# Fitting an antibody to a Streptomyces oxidase-family protein

How does an antibody cover an exposed tryptophan and its neighbouring leucines while also accommodating the glutamates on the same helix and the arginines nearby? That is the problem posed by this site on a Streptomyces pyridoxamine 5'-phosphate oxidase family protein. The binder is an antibody Fv, with residues numbered sequentially along each chain. All structures and outcomes here are computed predictions, untested by experiment.

Target sequence: MSTPPASLRMVEVSGAEALWLLEGSSLGRLVYTQRDLTVVRPGRHTWEFGRLVVRTPAPAAAVPATVTYHVDEIRVVGGTGWTVTVSGPVDVITDPDEAAHYQRTLAGWTHGPHDTLLRLHPKTVSGFRLARAEA

Starting Fv: VH: QVQLQQPGAELVKPGASVKLSCKASGYTSTFGILNWVKQRPGQGLEWIGNIETYNGNTHYNEKFKNKATLTVDTSSSTAYMQLSSLTSDDSAVYYCANFTASTAYWGQGTLVTVSA VL: DIVMTQAAPSVPVTPGESVSISCRSSKSLLVADGSYALYWFLQRPGQSPQLLIYRASKRASGVPDRFSGSGSGTAFTLRISRVEAEDVGVYYCLQSLEDRSTFGAGTKLELK

The predicted pose of the binder on its target:
């Protein structure tokens, strides 16, 4: 029968690799505090020259000045993959031409009551590789 | 469309300092990581260091840690490299560059000439 | 620091021939997403470096398909089929996996 799986290790990646992983992905989770509770909302993102643009069903009025955005790709079998977490100031994209551009290029969350475009300015970026230890 | 704009040349005296600029065109924003590269005439490319423009953290080639100081002004989308205590060995072209998962951008380079 | 080695400082070639340029790293350049953080640049005389290949094997926009990149782990190759006069210059590999990037020493492509 198969060999038991080796244990997994959570190994920090460089800031350069974390940004690389973020640029190469498109789906994540917006995390913020509202009235002392942690709120998690889905987001689709694109990395555009030093900024992270996020389209999310989170209501714009509820989003605080600073948020966290989390992205991962973790295999269902084995649990290997990676995670990246980005935190920083955020503002709402209200310019009509800019908003129209991102509404064309990012899939929306039209099943909820809100469809918000955010511009996140990364202040911290951290990432981890979830890897098999050598057997 | 991203462009990295650098002045073409700087003429400086030995012992002085010079501050080279690298301006990103487009929206006022933070680049992820901006790199600086030295090339003496007829020589290869030499990585000097980089700056994580979103937090100001820097990494240096050990050779240049006492020569170069990297900073960024996010409000003007401009990165700077200050070279100190200039000698003739510092005469070179200095590039800024951004290396991403999908492309790379290079400035046009600044020729620094240290007149003896 | 990851050391990047381009063993050949120069490669002579006749126009129309194919050539390969090698680059080795002291450590795997594998990114957690399965790609490689390896670039190839061409610097023609008097010009800024020009991106040819990123992710070890992806051709940059506008680069002719006679340029190709291959390799994995610690060993990478740039292949130029049917070399043309405009291909003359110095070819550099670069790793950007870790916080401190490093270049190879360069390989000069010369016409015979």
């Amino acid at each position: 029968m198969s060999t038991p799986p080796a244990s997994l290790r959570m190994v920090e990646v460089s800031g350069a690799e974390a940004l690389w992983l973020l640029e190469g992905s498109s789906l994540g989770r917006l995390v913020y505090t509202q009235r002392d509770l942690t709120v998690v909302r889905p987001g689709r993102h694109t990395w555009e020259f030093g900024r992270l643009v996020v389209r999310t069903p989170a209501p714009a009025a509820a989003v605080p000045a600073t948020v966290t955005y989390h992205v991962d790709e973790i295999r269902v079998v084995g649990g290997t993959g990676w995670t990246v977490t980005v935190s920083g100031p955020v503002d709402v994209i209200t310019d009509p031409d800019e908003a129209a551009h991102y509404q064309r290029t990012l899939a929306g969350w039209t099943h909820g009551p809100h469809d918000t475009l955010l511009r996140l300015h990364p202040k911290t970026v951290s990432g981890f590789r979830l890897a098999r230890a050598e057997a | 469309q991203v462009q990295l704009q650098q002045p073409g040349a700087e003429l400086v005296k030995p012992g002085a300092s010079v501050k080279l600029s690298c301006k990103a065109s487009g929206y006022t924003s933070t680049f992820g990581i901006l790199n600086w590269v030295k090339q003496r005439p007829g020589q290869g490319l030499e990585w000097i260091g980089n700056i994580e423009t979103y937090n100001g953290n820097t990494h240096y080639n050990e050779k240049f840690k006492n020569k170069a100081t990297l900073t960024v002004d996010t409000s003007s989308s401009t990165a700077y490299m200050q070279l100190s205590s200039l000698t003739s060995d510092d005469s070179a072209v200095y590039y800024c560059a951004n290396f991403t998962a999908s492309t790379a951008y290079w400035g046009q380079g600044t020729l620094v000439t240290v007149s003896a | 620091d990851i050391v990047m080695t381009q063993a050949a400082p120069s490669v002579p070639v006749t126009p129309g021939e194919s050539v390969s340029i090698s680059c080795r790293s002291s450590k795997s350049l594998l990114v957690a997403d399965g790609s490689y953080a390896l670039y190839w640049f061409l610097q023609r005389p008097g010009q800024s470096p020009q991106l040819l290949i990123y992710r070890a094997s992806k051709r940059a926009s506008g680069v002719p398909d006679r340029f190709s990149g291959s390799g994995s782990g610690t060993a990478f190759t740039l292949r130029i089929s049917r070399v043309e006069a405009e291909d003359v210059g110095v070819y550099y590999c670069l790793q950007s996996l870790e916080d401190r990037s490093t270049f190879g020493a360069g390989t000069k492509l010369e016409l015979k």

Each step alters the incumbent, the best design so far, and is compared with it.

1. Light-chain Y36 grazes target W20, and light-chain R55 rests against it. Are Y36I and R55D together positive, negative or null for affinity? Strongly negative, the prediction says, and the starting design stays. No reliable binding pose emerges. Shortening both side chains may uncover the tryptophan, though their effects cannot be separated.

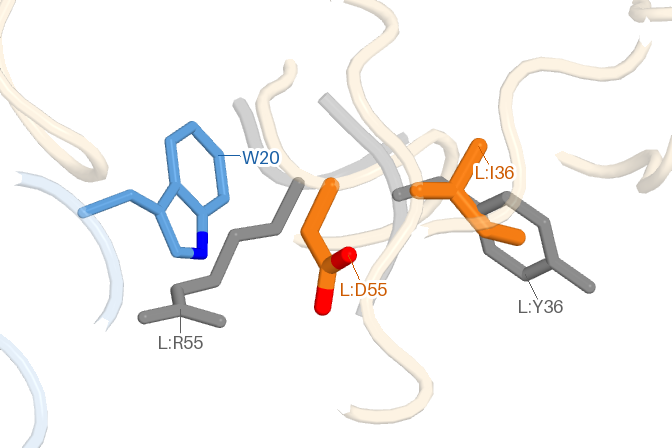
Light-chain R55D and Y36I, overlaid on the earlier pose near target W20, with old side chains gray, new ones orange and target residues blue. Throughout, dashed lines are the polar contacts of just the one model drawn; the text counts only contacts that most of the models share.

2. Light-chain D33 lies against target L21. Is binding impaired by D33R? Yes, predicted binding is severely impaired, and the substitution is dropped. The complex cannot be placed with confidence. This part of the first light-chain loop may depend on the size or charge of aspartate, and arginine changes both.

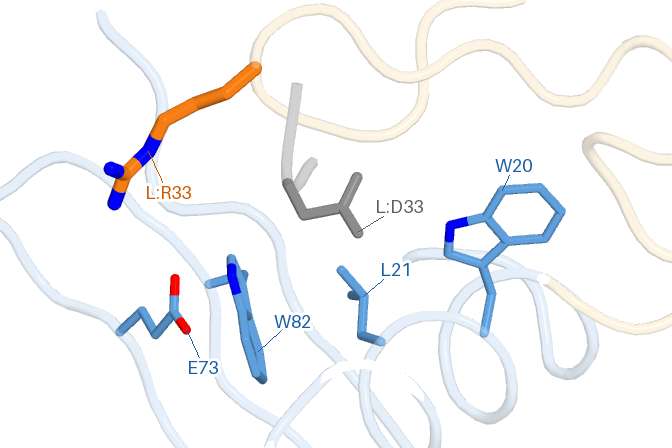
Light-chain D33R, overlaid on the earlier pose near target W20, L21, E73 and W82.

3. Heavy-chain A101 touches target W20 and E23, with a backbone hydrogen bond to E23. Light-chain A32 sits against target L21, W82 and R129, its backbone bonded to E17. Do A101D and A32R cost us anything? Yes, much of the predicted binding is lost, and the incumbent stands. No dependable pose is found. An acid beside E23 could be repelled, and arginine could crowd the space that alanine fills.

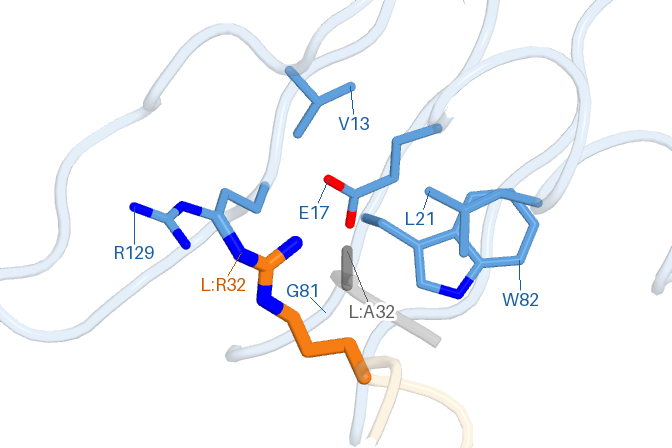
Light-chain A32R with target E17, L21, W82 and R129.

4. Heavy-chain A101 touches target W20 and E23, and both it and heavy-chain S102 hydrogen-bond to E23. What is the binding outcome of A101N with S102P? Impaired binding is predicted, so neither is kept. Both positions lose steady contact with the target. Proline lacks serine's hydroxyl and backbone NH and may reshape the loop, but asparagine could also contribute.

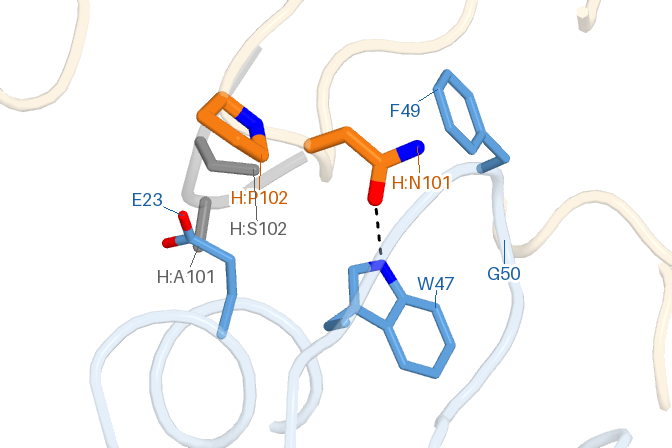
Heavy-chain A101N and S102P near target E23, W47, F49 and G50, with the old binder overlaid on the new pose.

5. Light-chain Y39 leans on target W20. Does the binder attach better after Y39R? No, it is expected to attach about as before, and tyrosine stays. Arginine only brushes W20, which suggests that this particular contact can loosen while other residues surround the ring.

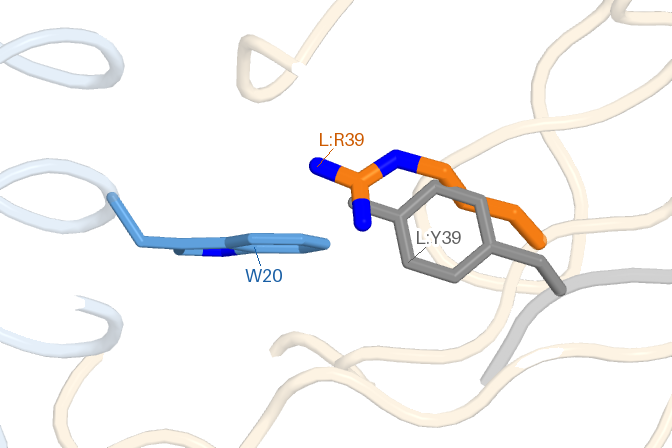
Light-chain Y39R with target W20.

6. Heavy-chain N55 just reaches target K123, and the backbone of light-chain L30 hydrogen-bonds to target R129. Do N55F and L30Y rate as positive, negative or null? Strongly negative for predicted affinity, and both are discarded. With no trustworthy pose, contacts cannot explain the result, though either new ring might be too bulky.

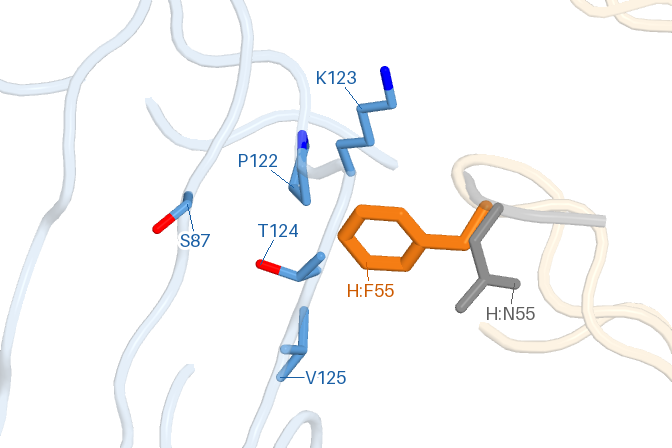
Heavy-chain N55F, overlaid on the earlier pose near target P122, K123, T124 and V125.

7. Light-chain R55 lies against target W20. Is binding impaired by R55E? Yes, modelled binding is impaired, so arginine remains. Glutamate still meets W20, while heavy-chain V2 loses target F49 and heavy-chain Y27 gains target H101. An aromatic face generally favors a positive neighbour over a negative one, a plausible reason that also fits R55D in step 1.

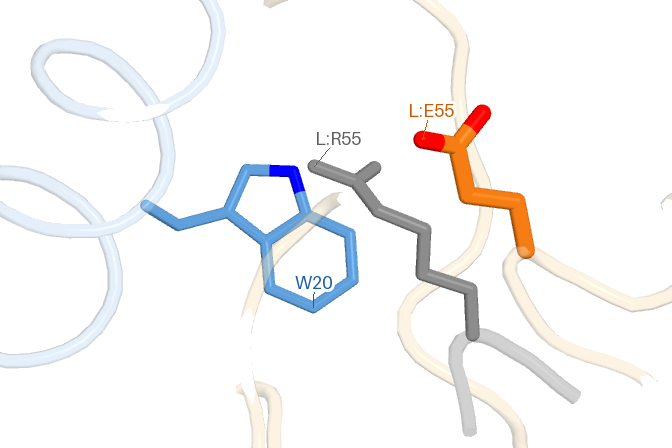
Light-chain R55E with target W20.

8. Heavy-chain A101 contacts target W20 and E23 and bonds to E23 through its backbone. Does A101F cost any binding? No, predicted binding holds, though the incumbent is not displaced. Phenylalanine covers target W20, E23 and G24, but heavy-chain positions 101 and 102 lose their hydrogen bonds to E23. Heavy-chain Y54 gains target W47, and light-chain D33 gains target W82. Added packing may offset the missing bonds.

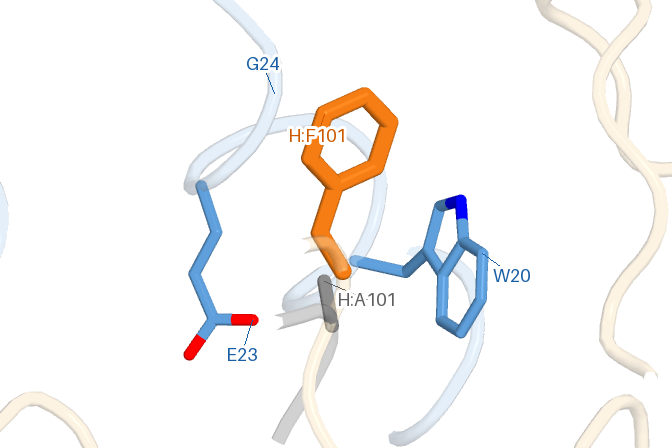
Heavy-chain A101F with target W20, E23 and G24.

9. Heavy-chain T28 skims target R51, while heavy-chain T53 has no lasting target contact. How does binding fare with T28S and T53S? Improved binding is predicted, and both enter the incumbent. S28 still only skims R51 and S53 still has no steady partner, so the contacts do not explain the gain or show which substitution supplies it.

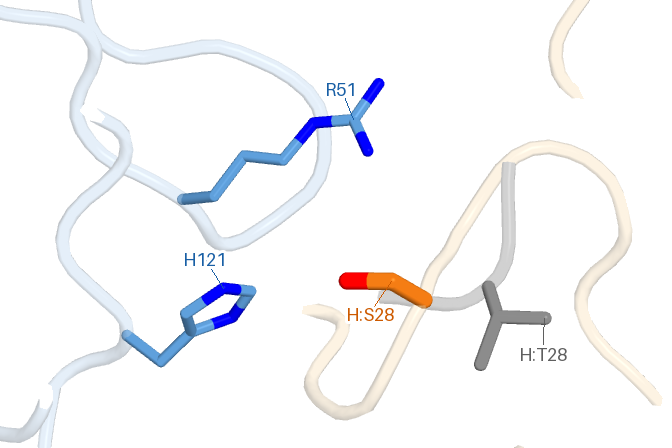
Heavy-chain T28S with target R51 and H121.

10. Heavy-chain S28 makes only glancing contact with target R51. Does the binder attach better after S28D? Yes, it is predicted to, and this becomes the incumbent. Aspartate settles against R51 and forms a salt bridge. Pairing opposite charges probably turns a marginal contact into a useful one.

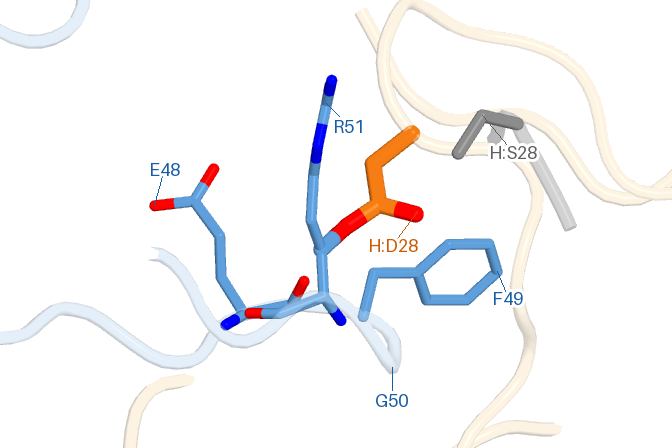
Heavy-chain S28D near target E48, F49, G50 and R51, with the old binder overlaid on the new pose.

11. Heavy-chain A101 meets target W20 and E23, and light-chain L30 makes a backbone hydrogen bond to target R129. Are A101S and L30V positive, negative or null for affinity? Negative, by prediction, and neither is retained. Those contacts survive and serine adds a hydrogen bond to E23, but heavy-chain Y54 loses its contact with target L19. The new bond may not repay the cost of stripping water from a hydroxyl, or branched valine may suit its loop less well.

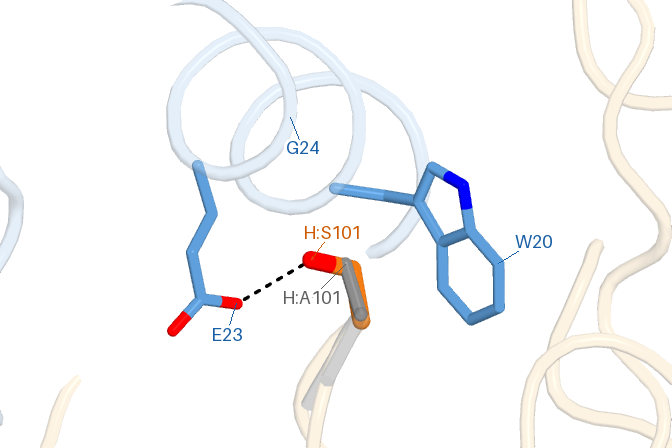
Heavy-chain A101S with target W20, E23 and G24.

12. Heavy-chain G32 lightly touches target W47, F49 and G50, and light-chain S96 grazes target A16. Is binding impaired by G32D with S96P? Yes, computed binding weakens, and the incumbent stays. Aspartate meets target L19, W47 and G50 and hydrogen-bonds to W47, while proline reaches W20. Heavy-chain Y54 trades target L19 for K123, and light-chain L30 and A32 lose their backbone bonds to target R129 and E17. The local gains seem to come at the expense of the wider fit.

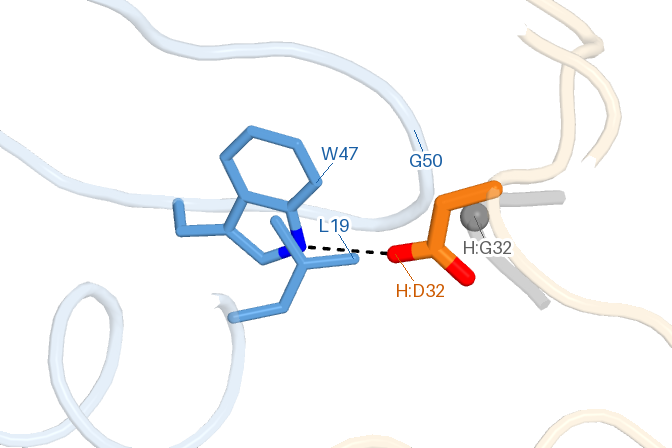
Heavy-chain G32D with target L19, W47 and G50.

13. Heavy-chain Y54 rests on target L19, P122 and V125, while light-chain S96 just reaches target A16. Do Y54W and S96I cost us anything? No, they gain predicted binding and are carried forward. Tryptophan keeps the tyrosine's partners and adds target G15 and T124, and isoleucine presses against target W20. Broader nonpolar coverage is the likely reason, although neither substitution can be credited alone.

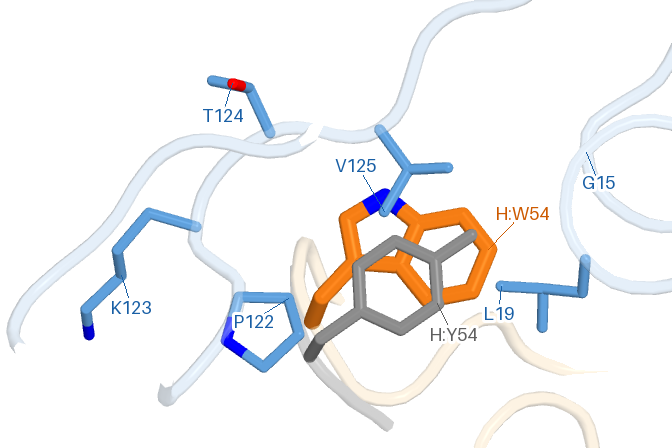
Heavy-chain Y54W with target G15, L19, P122, T124 and V125.

14. Light-chain D33 touches target L21, and light-chain I96 touches target W20. What is the binding outcome of D33Y with I96L? Greatly impaired binding is predicted, and the pair is set aside. Tyrosine lies against target E73 and W82, and leucine finds no steady partner. Light-chain A32 loses target L21 and its bond to E17, while light-chain S35 loses its bond to target W20. The ring may displace that loop, and leucine's different branching may fit W20 poorly.

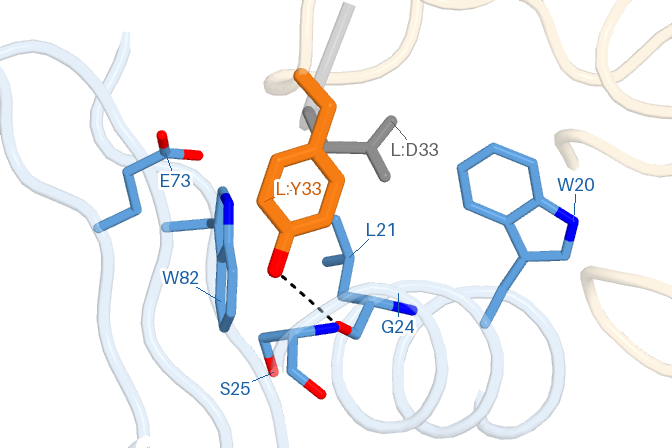
Light-chain D33Y with target W20, L21, E73 and W82.

15. Heavy-chain S102 hydrogen-bonds to target E23, and heavy-chain Y105 sits against target F49. Does the binder attach better after S102R and Y105E? No, it is expected to attach less well, so the incumbent remains. Arginine merely brushes target E23 and G24, forming no salt bridge, and glutamate leaves F49. Losing the hydrogen bond, the aromatic contact or both could account for the decline.

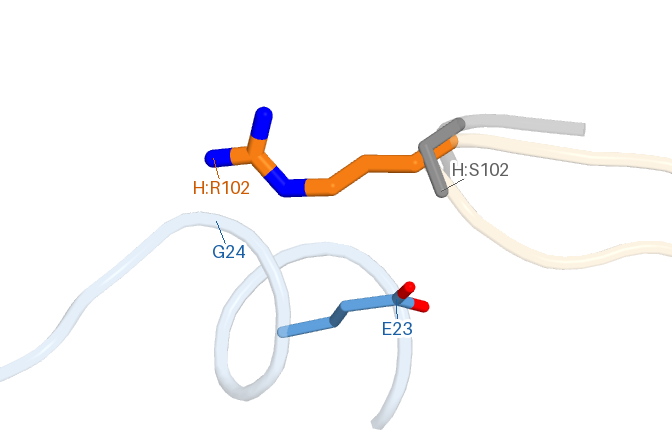
Heavy-chain S102R with target E23 and G24.

16. Heavy-chain T30 now only skims target F49, G50 and R51, while light-chain D33 contacts target L21. Are T30F and D33S positive, negative or null? Negative for modelled affinity, and both are dropped. F30 makes a backbone-to-backbone hydrogen bond with target G50, while S33 only grazes target W20, L21 and W82. A preference for aspartate would fit steps 2 and 14 too, but phenylalanine may share the blame.

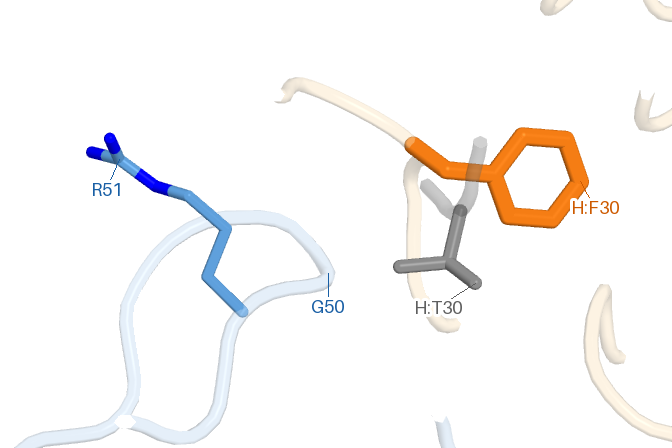
Heavy-chain T30F with target G50 and R51.

17. Heavy-chain D28 lies against target R51, and heavy-chain W54 spans target G15, L19, P122, T124 and V125. Is binding impaired by D28G with W54L? Yes, predicted binding falls sharply, and the incumbent is kept. Glycine gives up R51 for a backbone bond with target F49, and leucine reaches only target P122 and K123. Heavy-chain T100 gains a hydrogen bond to target E23, but the new bonds apparently cannot replace the acid and the broad ring.

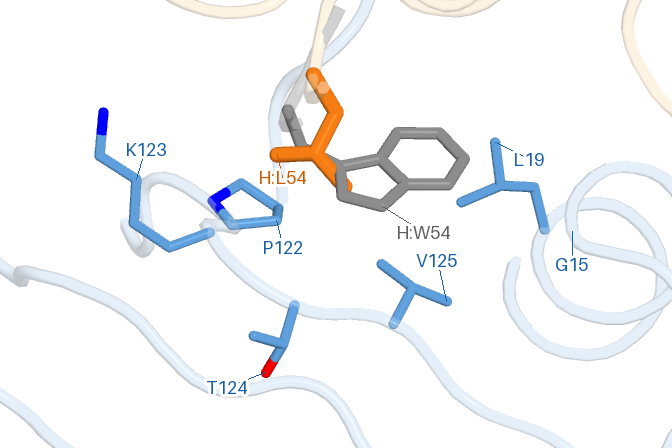
Heavy-chain W54L with target G15, L19, P122, K123, T124 and V125.

The best design overall comes from step 13. It carries heavy-chain T28D, T53S and Y54W with light-chain S96I, and is predicted to bind far better than the start, with a confidently modelled interface.

Final Fv: VH: QVQLQQPGAELVKPGASVKLSCKASGYDSTFGILNWVKQRPGQGLEWIGNIESWNGNTHYNEKFKNKATLTVDTSSSTAYMQLSSLTSDDSAVYYCANFTASTAYWGQGTLVTVSA VL: DIVMTQAAPSVPVTPGESVSISCRSSKSLLVADGSYALYWFLQRPGQSPQLLIYRASKRASGVPDRFSGSGSGTAFTLRISRVEAEDVGVYYCLQILEDRSTFGAGTKLELK

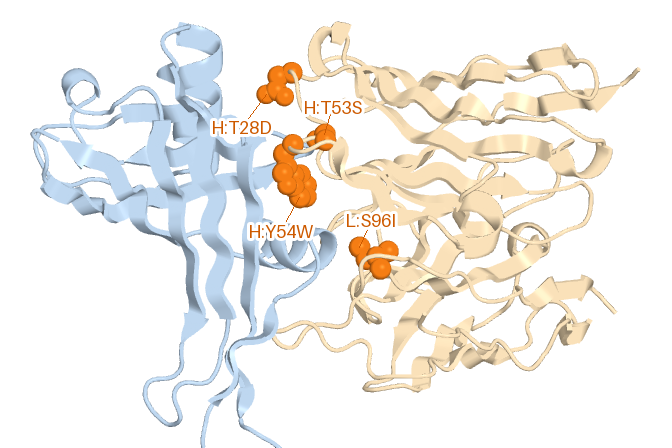
The whole final complex, with the target pale blue, the binder pale orange and side chains that differ from the start as orange spheres.

What does this target want from a binder? The predictions favor close packing around target W20, supplied by light-chain V31, A37, Y39, R55 and I96 and heavy-chain A101, with a hydrogen bond from light-chain S35. They favor an acid at heavy-chain 28 beside target R51, the only gain traced to a single substitution, although the final model shows packing there without the salt bridge. A broad aromatic at heavy-chain 54, over target L19, P122 and V125, is favored together with isoleucine at light-chain 96. Small residues at heavy-chain 101 and 102 and light-chain 32 preserve hydrogen bonds to target E23 and E17, though phenylalanine is tolerated at heavy-chain 101, as is arginine at light-chain 39.

The predictions disfavor an acid at light-chain 55 and every tested replacement of light-chain D33. Less certainly, because the substitutions come in pairs, they disfavor polar residues at heavy-chain 101, changes to light-chain L30, and giving up heavy-chain S102 or Y105. Overall, they favor added contacts that leave the existing hydrogen bonds and packing in place.